User: The target is a DUF5615 domain-containing protein from Deinococcus, possibly just one domain of it.

Target sequence: MNPHGYLLDENLSPRLRLGFAEEWRVVHARELGDQPTDLALWEYARAERLVLVTKDADFTDMALLQGHPPPWVVRLHCGNLRARDMRLFLEAHWQTVEARLPECGVINVYPDRVEGLILAAGP

Starting binder: REYMIIVRFFYDGRSPKYYTIYVERDGDRVKAKIYREGGDPKETLELSEDEFKEFIRRFMEIAREEARQ

Structure prediction before any mutation:
């Protein structure tokens, strides 16, 4: 049950696609419209089995209340970085993030660490 | 509906610490039981969805500080 690709939230540059391996499908939120709602992004990522990359706590809340992927959520705890610094931030952590997928339904990425939350069926 | 949230912290050169939260949802009510590293449940909480979001945020802050120790 592996993700089929990534969905970048509207607050992230579409150019971040260049940092992903070519085989990954990477969709940017603006491809879904000018101002898609959080729910629209969520439902698209769910249906397309995508990893939602976001800075917004609301998507992590949705994941924790749903209790299972898809979608997976990667939340970046990095504030507002310029494009180069954002690329460096992602490059520093992305191998770790990829290693935790599809196991972790929510992954929190901080400048100094990565946190994983596994969403598993109850006993 | 029942599921588990297993929280893991990944730090350079350290074994990850983990916590388990068993979640049971009934409509908009959320029952959470918290376990630390295979111990007995220490706390059972009955929460609204909004209270659950706030609980998780505060829990993560505390757990994160404990993981640094």
């Amino acid at each position: 049950m592996n993700p089929h690709g990534y969905l970048l939230d509207e607050n992230l540059s579409p150019r971040l696609r260049l940092g992903f391996a070519e085989e990954w499908r990477v969709v940017h939120a603006r491809e879904l419209g000018d101002q898609p709602t959080d729910l629209a992004l969520w439902e698209y990522a769910r249906a397309e089995r995508l990893v939602l990359v976001t800075k917004d706590a609301d998507f992590t809340d949705m994941a924790l209340l749903q209790g299972h992927p898809p979608p997976w959520v990667v939340r970046l705890h990095c504030g507002n970085l310029r494009a180069r610094d954002m690329r460096l931030f992602l490059e520093a952590h992305w191998q770790t993030v990829e290693a935790r997928l599809p196991e972790c339904g929510v992954i929190n990425v901080y400048p100094d660490r990565v946190e994983g939350l596994i969403l598993a069926a109850g006993p | 509906r029942e599921y588990m949230i297993i929280v893991r912290f990944f730090y350079d050169g350290r074994s990850p610490k983990y916590y388990t939260i068993y979640v049971e949802r009934d409509g908009d009510r959320v029952k959470a039981k918290i376990y630390r590293e295979g111990g007995d449940p220490k706390e059972t909480l009955e929460l609204s969805e909004d209270e659950f979001k706030e609980f998780i945020r505060r829990f993560m802050e505390i757990a994160r500080e404990e993981a640094r120790q």

Model: All structures and outcomes here are computed predictions, and none comes from an assay.

User: What happens with Y3F and R8L? The binder's Tyr3 hydrogen-bonds to the backbone of target Leu64 and Leu65, and its Arg8 forms a salt bridge with target Glu103.

Model: This variant scores far below the starting binder, which remains the parent sequence. No reliable binding pose emerges. Losing the tyrosine's hydroxyl or the arginine's charge could be responsible, but the pair cannot be separated here.

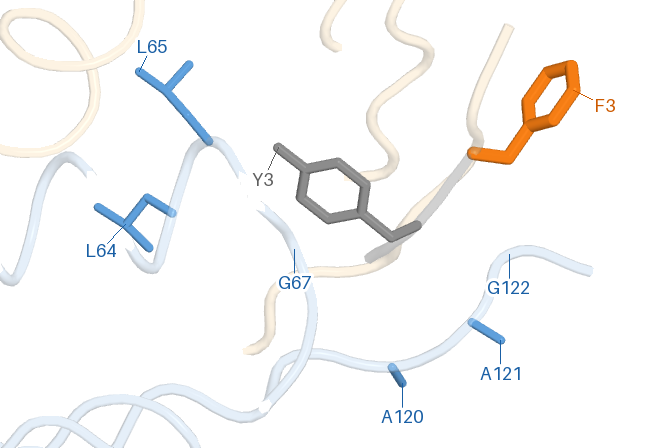
Y3F laid onto the earlier pose near target Leu64, Leu65 and Gly67, with the old side chain gray, the new one orange and target residues blue. Each close-up shows one of several predicted models, with close polar atoms joined by dashes; the text goes by what most predictions agree on, which may be fewer bonds.

User: And R1E? Arg1, at the start of the binder's first strand, hydrogen-bonds to the backbone of target Gln66.

Model: It scores about level with the parent sequence and is not kept. Glu1 finds no lasting partner, so that terminal bond seems dispensable.

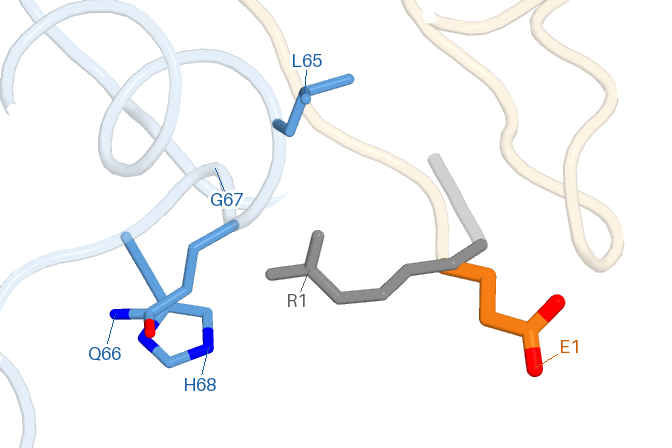
R1E beside target Gln66, Gly67 and His68.

User: What about V7L with K53L? The binder's Val7 rests on target Leu117, and Lys53, in its helix, lies against target Asp61.

Model: The pair scores above the parent sequence and is carried forward. Leu7 still touches Leu117, while Leu53 reaches the target's Leu64 and Leu65 as well as Asp61. Extra nonpolar contact plausibly helps, though neither substitution can be credited alone.

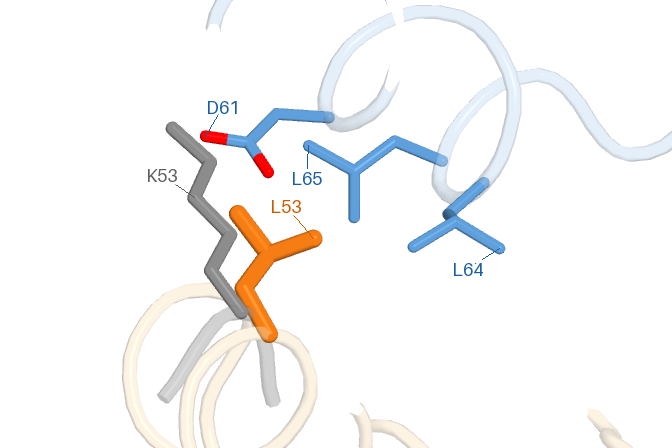
K53L with target Asp61, Leu64 and Leu65.

User: How does Y11Q fare? Tyr11, in a binder loop, leans on target Arg113.

Model: There is no real change, so the parent sequence stands. Gln11 keeps that contact and hydrogen-bonds to the backbone of target Asp112, while binder Phe10 loses its backbone bond to target Val114. Gain and loss may cancel.

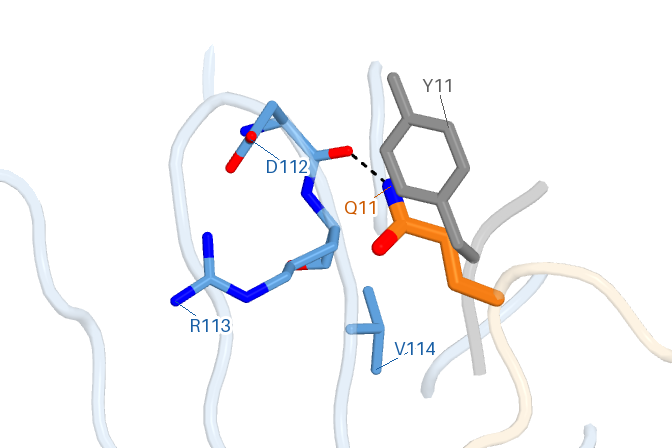
Y11Q near target Asp112, Arg113 and Val114.

User: And M60R? Met60, in the binder's helix, only grazes target Asn108 and Glu115.

Model: Scoring above the parent sequence, this variant replaces it. Arg60 hydrogen-bonds to the target's Tyr110 and forms a salt bridge with Glu115, both of which binder Arg64 gives up. Position 60 may simply be the better place from which to present a positive charge to them.

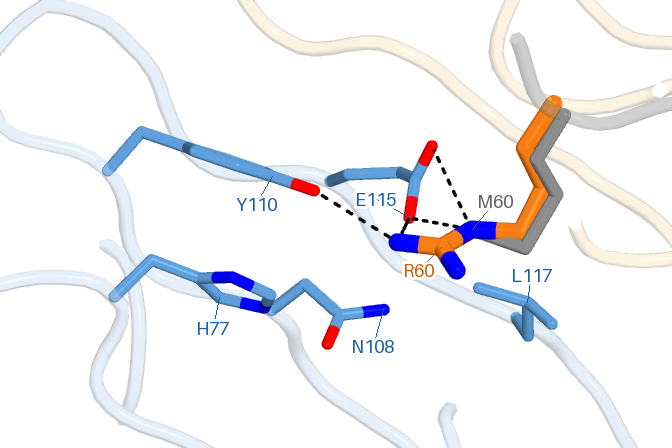
M60R with target Asn108, Tyr110 and Glu115.

User: What do I5E and F10I do? The binder's Ile5 sits against target Leu117 and Leu119. Its Phe10 covers target Arg100 and Val114 through Gly116, with a backbone bond to Val114.

Model: They score far below the parent sequence and are dropped. Glu5 now touches target Gly67, Ile10 moves to target Gly116 and Ile118, and binder Met4 loses its backbone bond to target Ala120. The strand appears to slip out of register, perhaps because a carboxylate is costly to bury against leucines, though Ile10 may contribute.

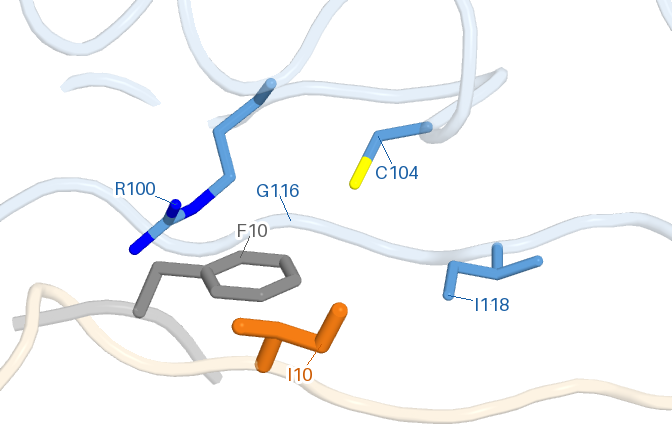
F10I near target Arg100, Gly116 and Ile118, with the old binder laid onto the new pose.

User: What about R8W? The binder's Arg8 pairs with the charge of target Glu103 and shares a backbone bond with target Gly116.

Model: It scores below the parent sequence and is set aside. Trp8 keeps the backbone bond and lies against target Arg100, but that packing probably cannot make up for the missing salt bridge.

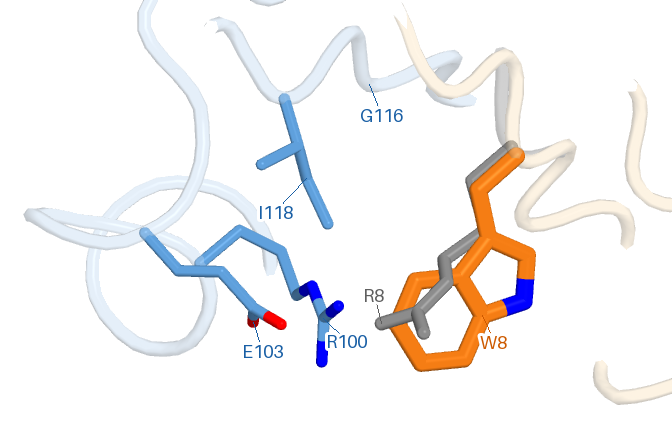
R8W among target Arg100, Glu103, Gly116 and Ile118.

User: And I6E with F10Y? The binder's Ile6 meets target Ile118 through both backbone and side chain, and Phe10 spans target Arg100 and Val114 through Gly116.

Model: The parent sequence stays, as this variant scores below it. Glu6 retains both kinds of contact, while Tyr10 keeps Arg100 and Val114 but leaves Glu115 and Gly116. A charged side chain may be a poor partner for Ile118, but either substitution could be the cause.

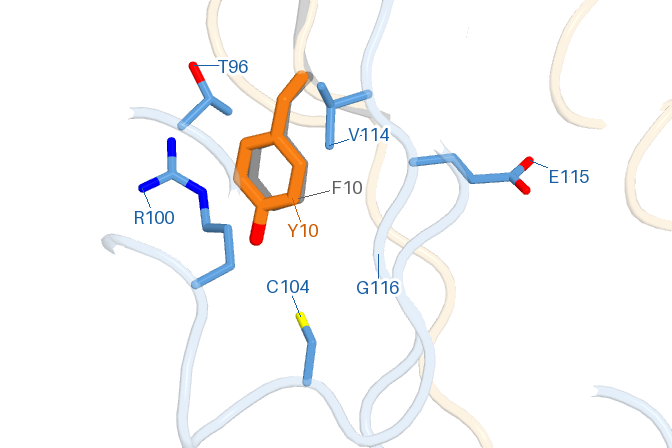
F10Y with target Arg100, Val114, Glu115 and Gly116.

User: How does Y11Q do now that the binder has Arg60? Tyr11 still lies on target Arg113.

Model: Again it scores on a par with the parent sequence and is not adopted. Gln11 only brushes Arg113, suggesting that the ring adds little. Binder Arg8 also loses its salt bridge to target Glu103 without evident cost, so that bridge may not be all the arginine offers.

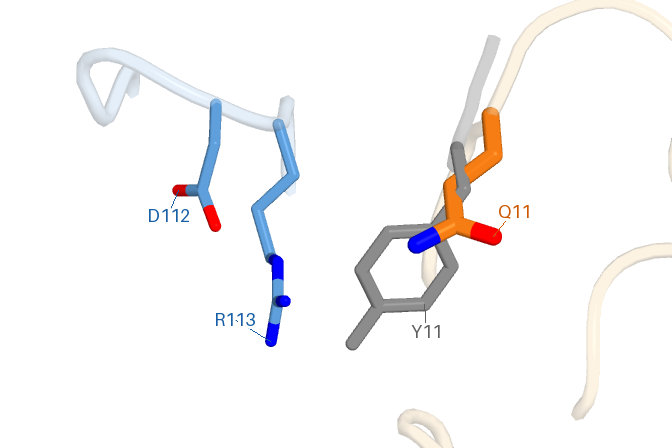
Y11Q beside target Asp112 and Arg113.

User: What about L7R and L53F? The binder's Leu7 contacts target Glu115 and Leu117, and Leu53 contacts target Asp61, Leu64 and Leu65.

Model: Together they score far below the parent sequence and are discarded. The complex has no dependable predicted arrangement. Arginine may bring charge into a nonpolar spot, or phenylalanine may crowd the target's helix.

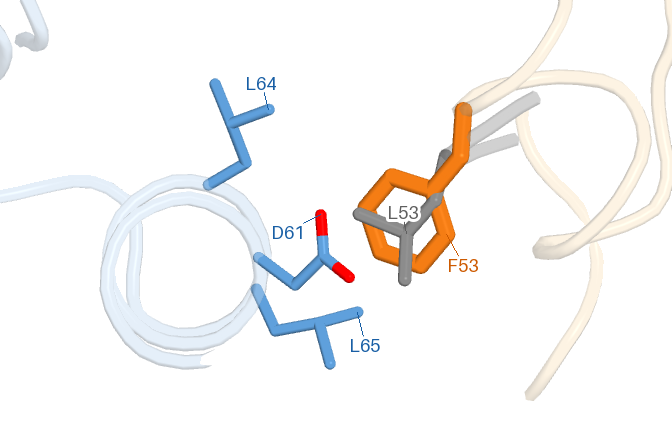
L53F with target Asp61, Leu64 and Leu65.

User: And M4I with L7E? The binder's Met4 makes a backbone bond to target Ala120, and Leu7 lies against target Glu115 and Leu117.

Model: This variant also scores far below the parent sequence, with no trustworthy pose, and is not kept. Isoleucine usually suits a strand, so suspicion falls on Glu7, which would face a leucine and a like charge. Both charged replacements of Leu7 fare badly, though neither comes alone.

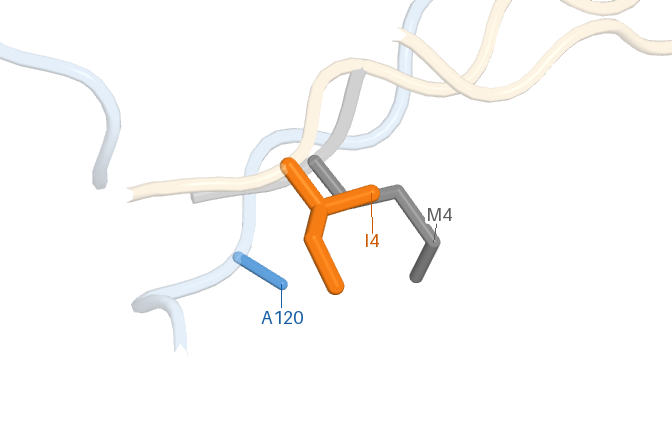
M4I next to target Ala120.

User: What happens with E2R and E49N? The binder's Glu2 skims target Ala121 through Pro123, and Glu49, in its helix, touches target Leu65.

Model: The result scores above the parent sequence and takes its place. Arg2 makes a backbone bond to target Gly122, and Asn49 stays on Leu65. Firmer pairing at the strand's end might help, as might removing an acid beside a leucine, but their shares are unknown.

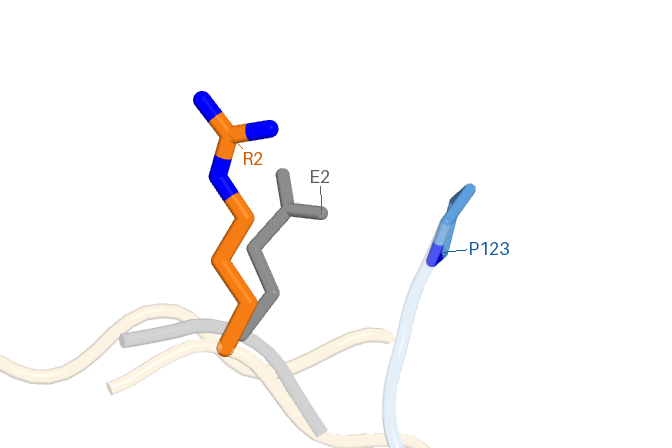
E2R near target Pro123.

User: What if F10Y and Y11Q come together? The binder's Phe10 covers target Arg100 and Val114 through Gly116, and Tyr11 touches target Arg113.

Model: This combination scores above the parent sequence and is carried forward. Tyr10 touches only Arg100, Gln11 has no stable contact, and the backbone bonds to target Val114 and Gly116 disappear. Binder Tyr3 regains a hydrogen bond to target Leu65, and binder Arg68 is no longer near the like charge of Arg113. With so much lost, the contacts do not clearly explain the gain.

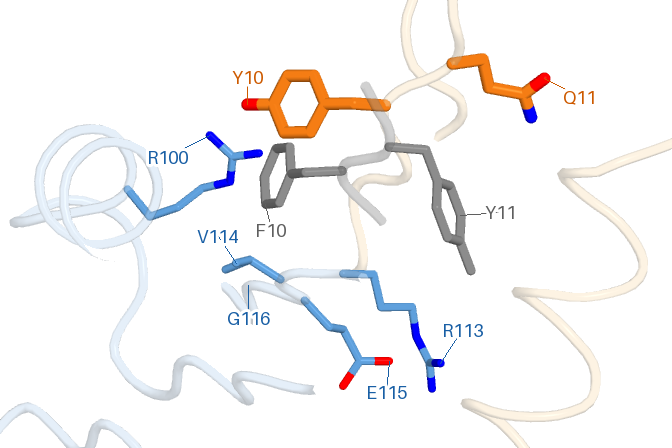
F10Y and Y11Q near target Arg100, Arg113 and Val114.

User: And Y3F with E24D? The binder's Tyr3 hydrogen-bonds to the backbone of target Leu64 and Leu65 and rests on Leu64 and Gly67. Glu24, in its second strand, has no regular target contact.

Model: They score far below the parent sequence, which stays. Phe3 retains only the Gly67 contact, and Asp24 makes none. Both variants with Y3F fall sharply, which points to the hydroxyl as an anchor, although aspartate could also weaken the binder's own strand.

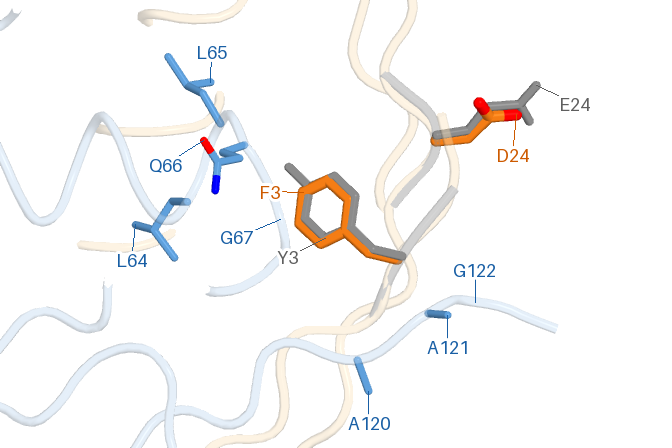
Y3F and E24D, with target Leu64, Leu65 and Gly67.

User: What about I6E plus R8W? The binder's Ile6 pairs with and lies against target Ile118, and Arg8 bridges to target Glu103.

Model: Here the variant scores far below the parent sequence and is rejected. Glu6 holds on to Ile118, and Trp8 touches it too while making a backbone bond to target Gly116. Binder residues 9 to 11 also regain contacts. These apparently cannot offset losing the arginine, placing an acid against Ile118, or both.

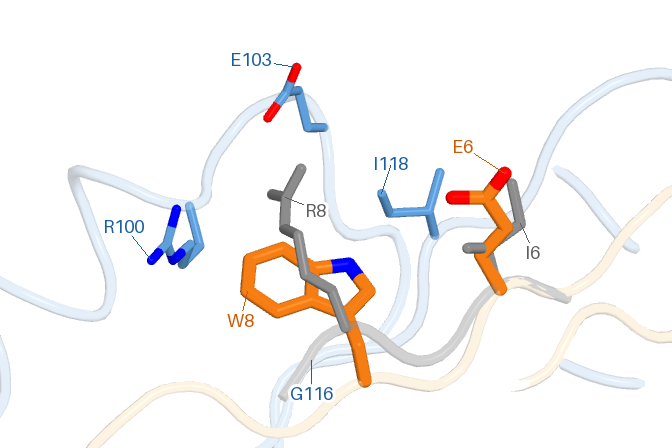
R8W and I6E near target Glu103, Gly116 and Ile118.

User: And K33R with R68D? Neither Lys33, in the binder's third strand, nor Arg68, at the end of its helix, has a consistent target contact.

Model: The pair scores below the parent sequence and is left behind. Neither new residue engages the target, and binder Arg8 regains its backbone bond to target Gly116, so the contacts do not account for the drop.

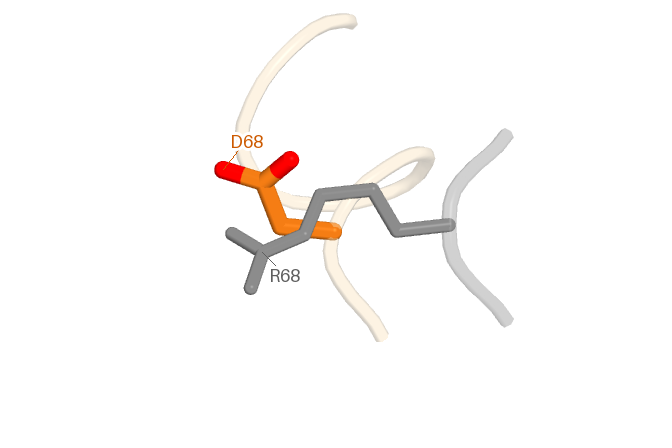
R68D, with no target residue close enough to be drawn.

User: How does R8W alone do in this parent sequence, where binder Arg8 bridges to target Glu103?

Model: It scores far below the parent sequence and is not kept. Trp8 makes a backbone bond to target Gly116, but the salt bridge is gone, and binder Tyr3 loses its bond to target Leu65. Arginine's charge and flexibility probably suit this site better than a rigid ring.

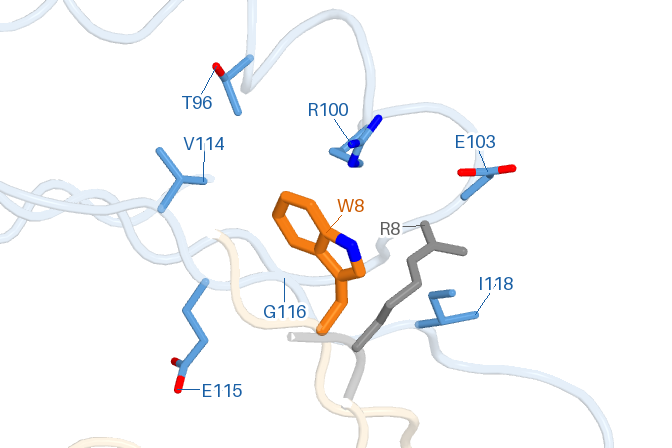
R8W with target Arg100, Glu103 and Gly116.

User: Which design is best overall?

Model: It is the one carrying E2R, V7L, F10Y, Y11Q, E49N, K53L and M60R, which scores far above the start and has a confidently predicted interface.

Its sequence: RRYMIILRFYQDGRSPKYYTIYVERDGDRVKAKIYREGGDPKETLELSNDEFLEFIRRFREIAREEARQ

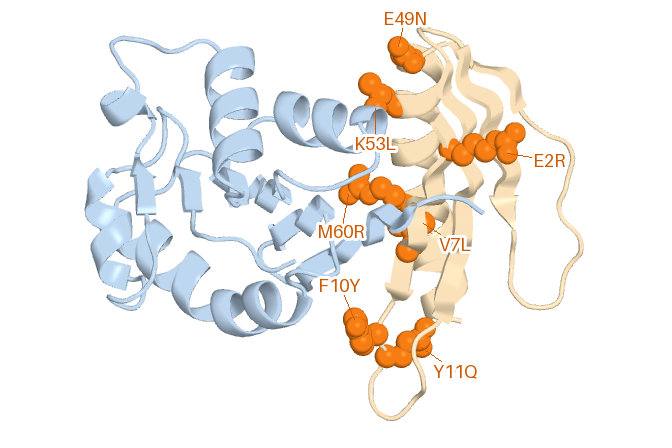
The whole final complex, with the target pale blue, the binder pale orange and side chains that differ from the start as orange spheres.

User: What does this target want from a binder?

Model: The predictions favor a strand that pairs with the target's own, with binder residues 2, 4 and 6 making backbone bonds to target Gly122, Ala120 and Ile118. Nonpolar side chains at binder positions 5, 6 and 7 cover the target's Leu117, Ile118 and Leu119. At the target's helix, the predictions favor binder Tyr3, whose hydroxyl can reach the backbone of Leu64 and Leu65, and binder Leu53 against their side chains.

Arginine is favored at binder position 8, facing target Glu103, and at 60, facing target Tyr110 and Glu115. These preferences are the best supported, since they rest on single substitutions. Binder positions 1 and 11 look tolerant, and position 10 accommodates phenylalanine or tyrosine against target Arg100.

The predictions argue against replacing Arg8 with a hydrophobic residue. From paired substitutions only, they also argue against removing the Tyr3 hydroxyl or putting charge at binder positions 5 to 7.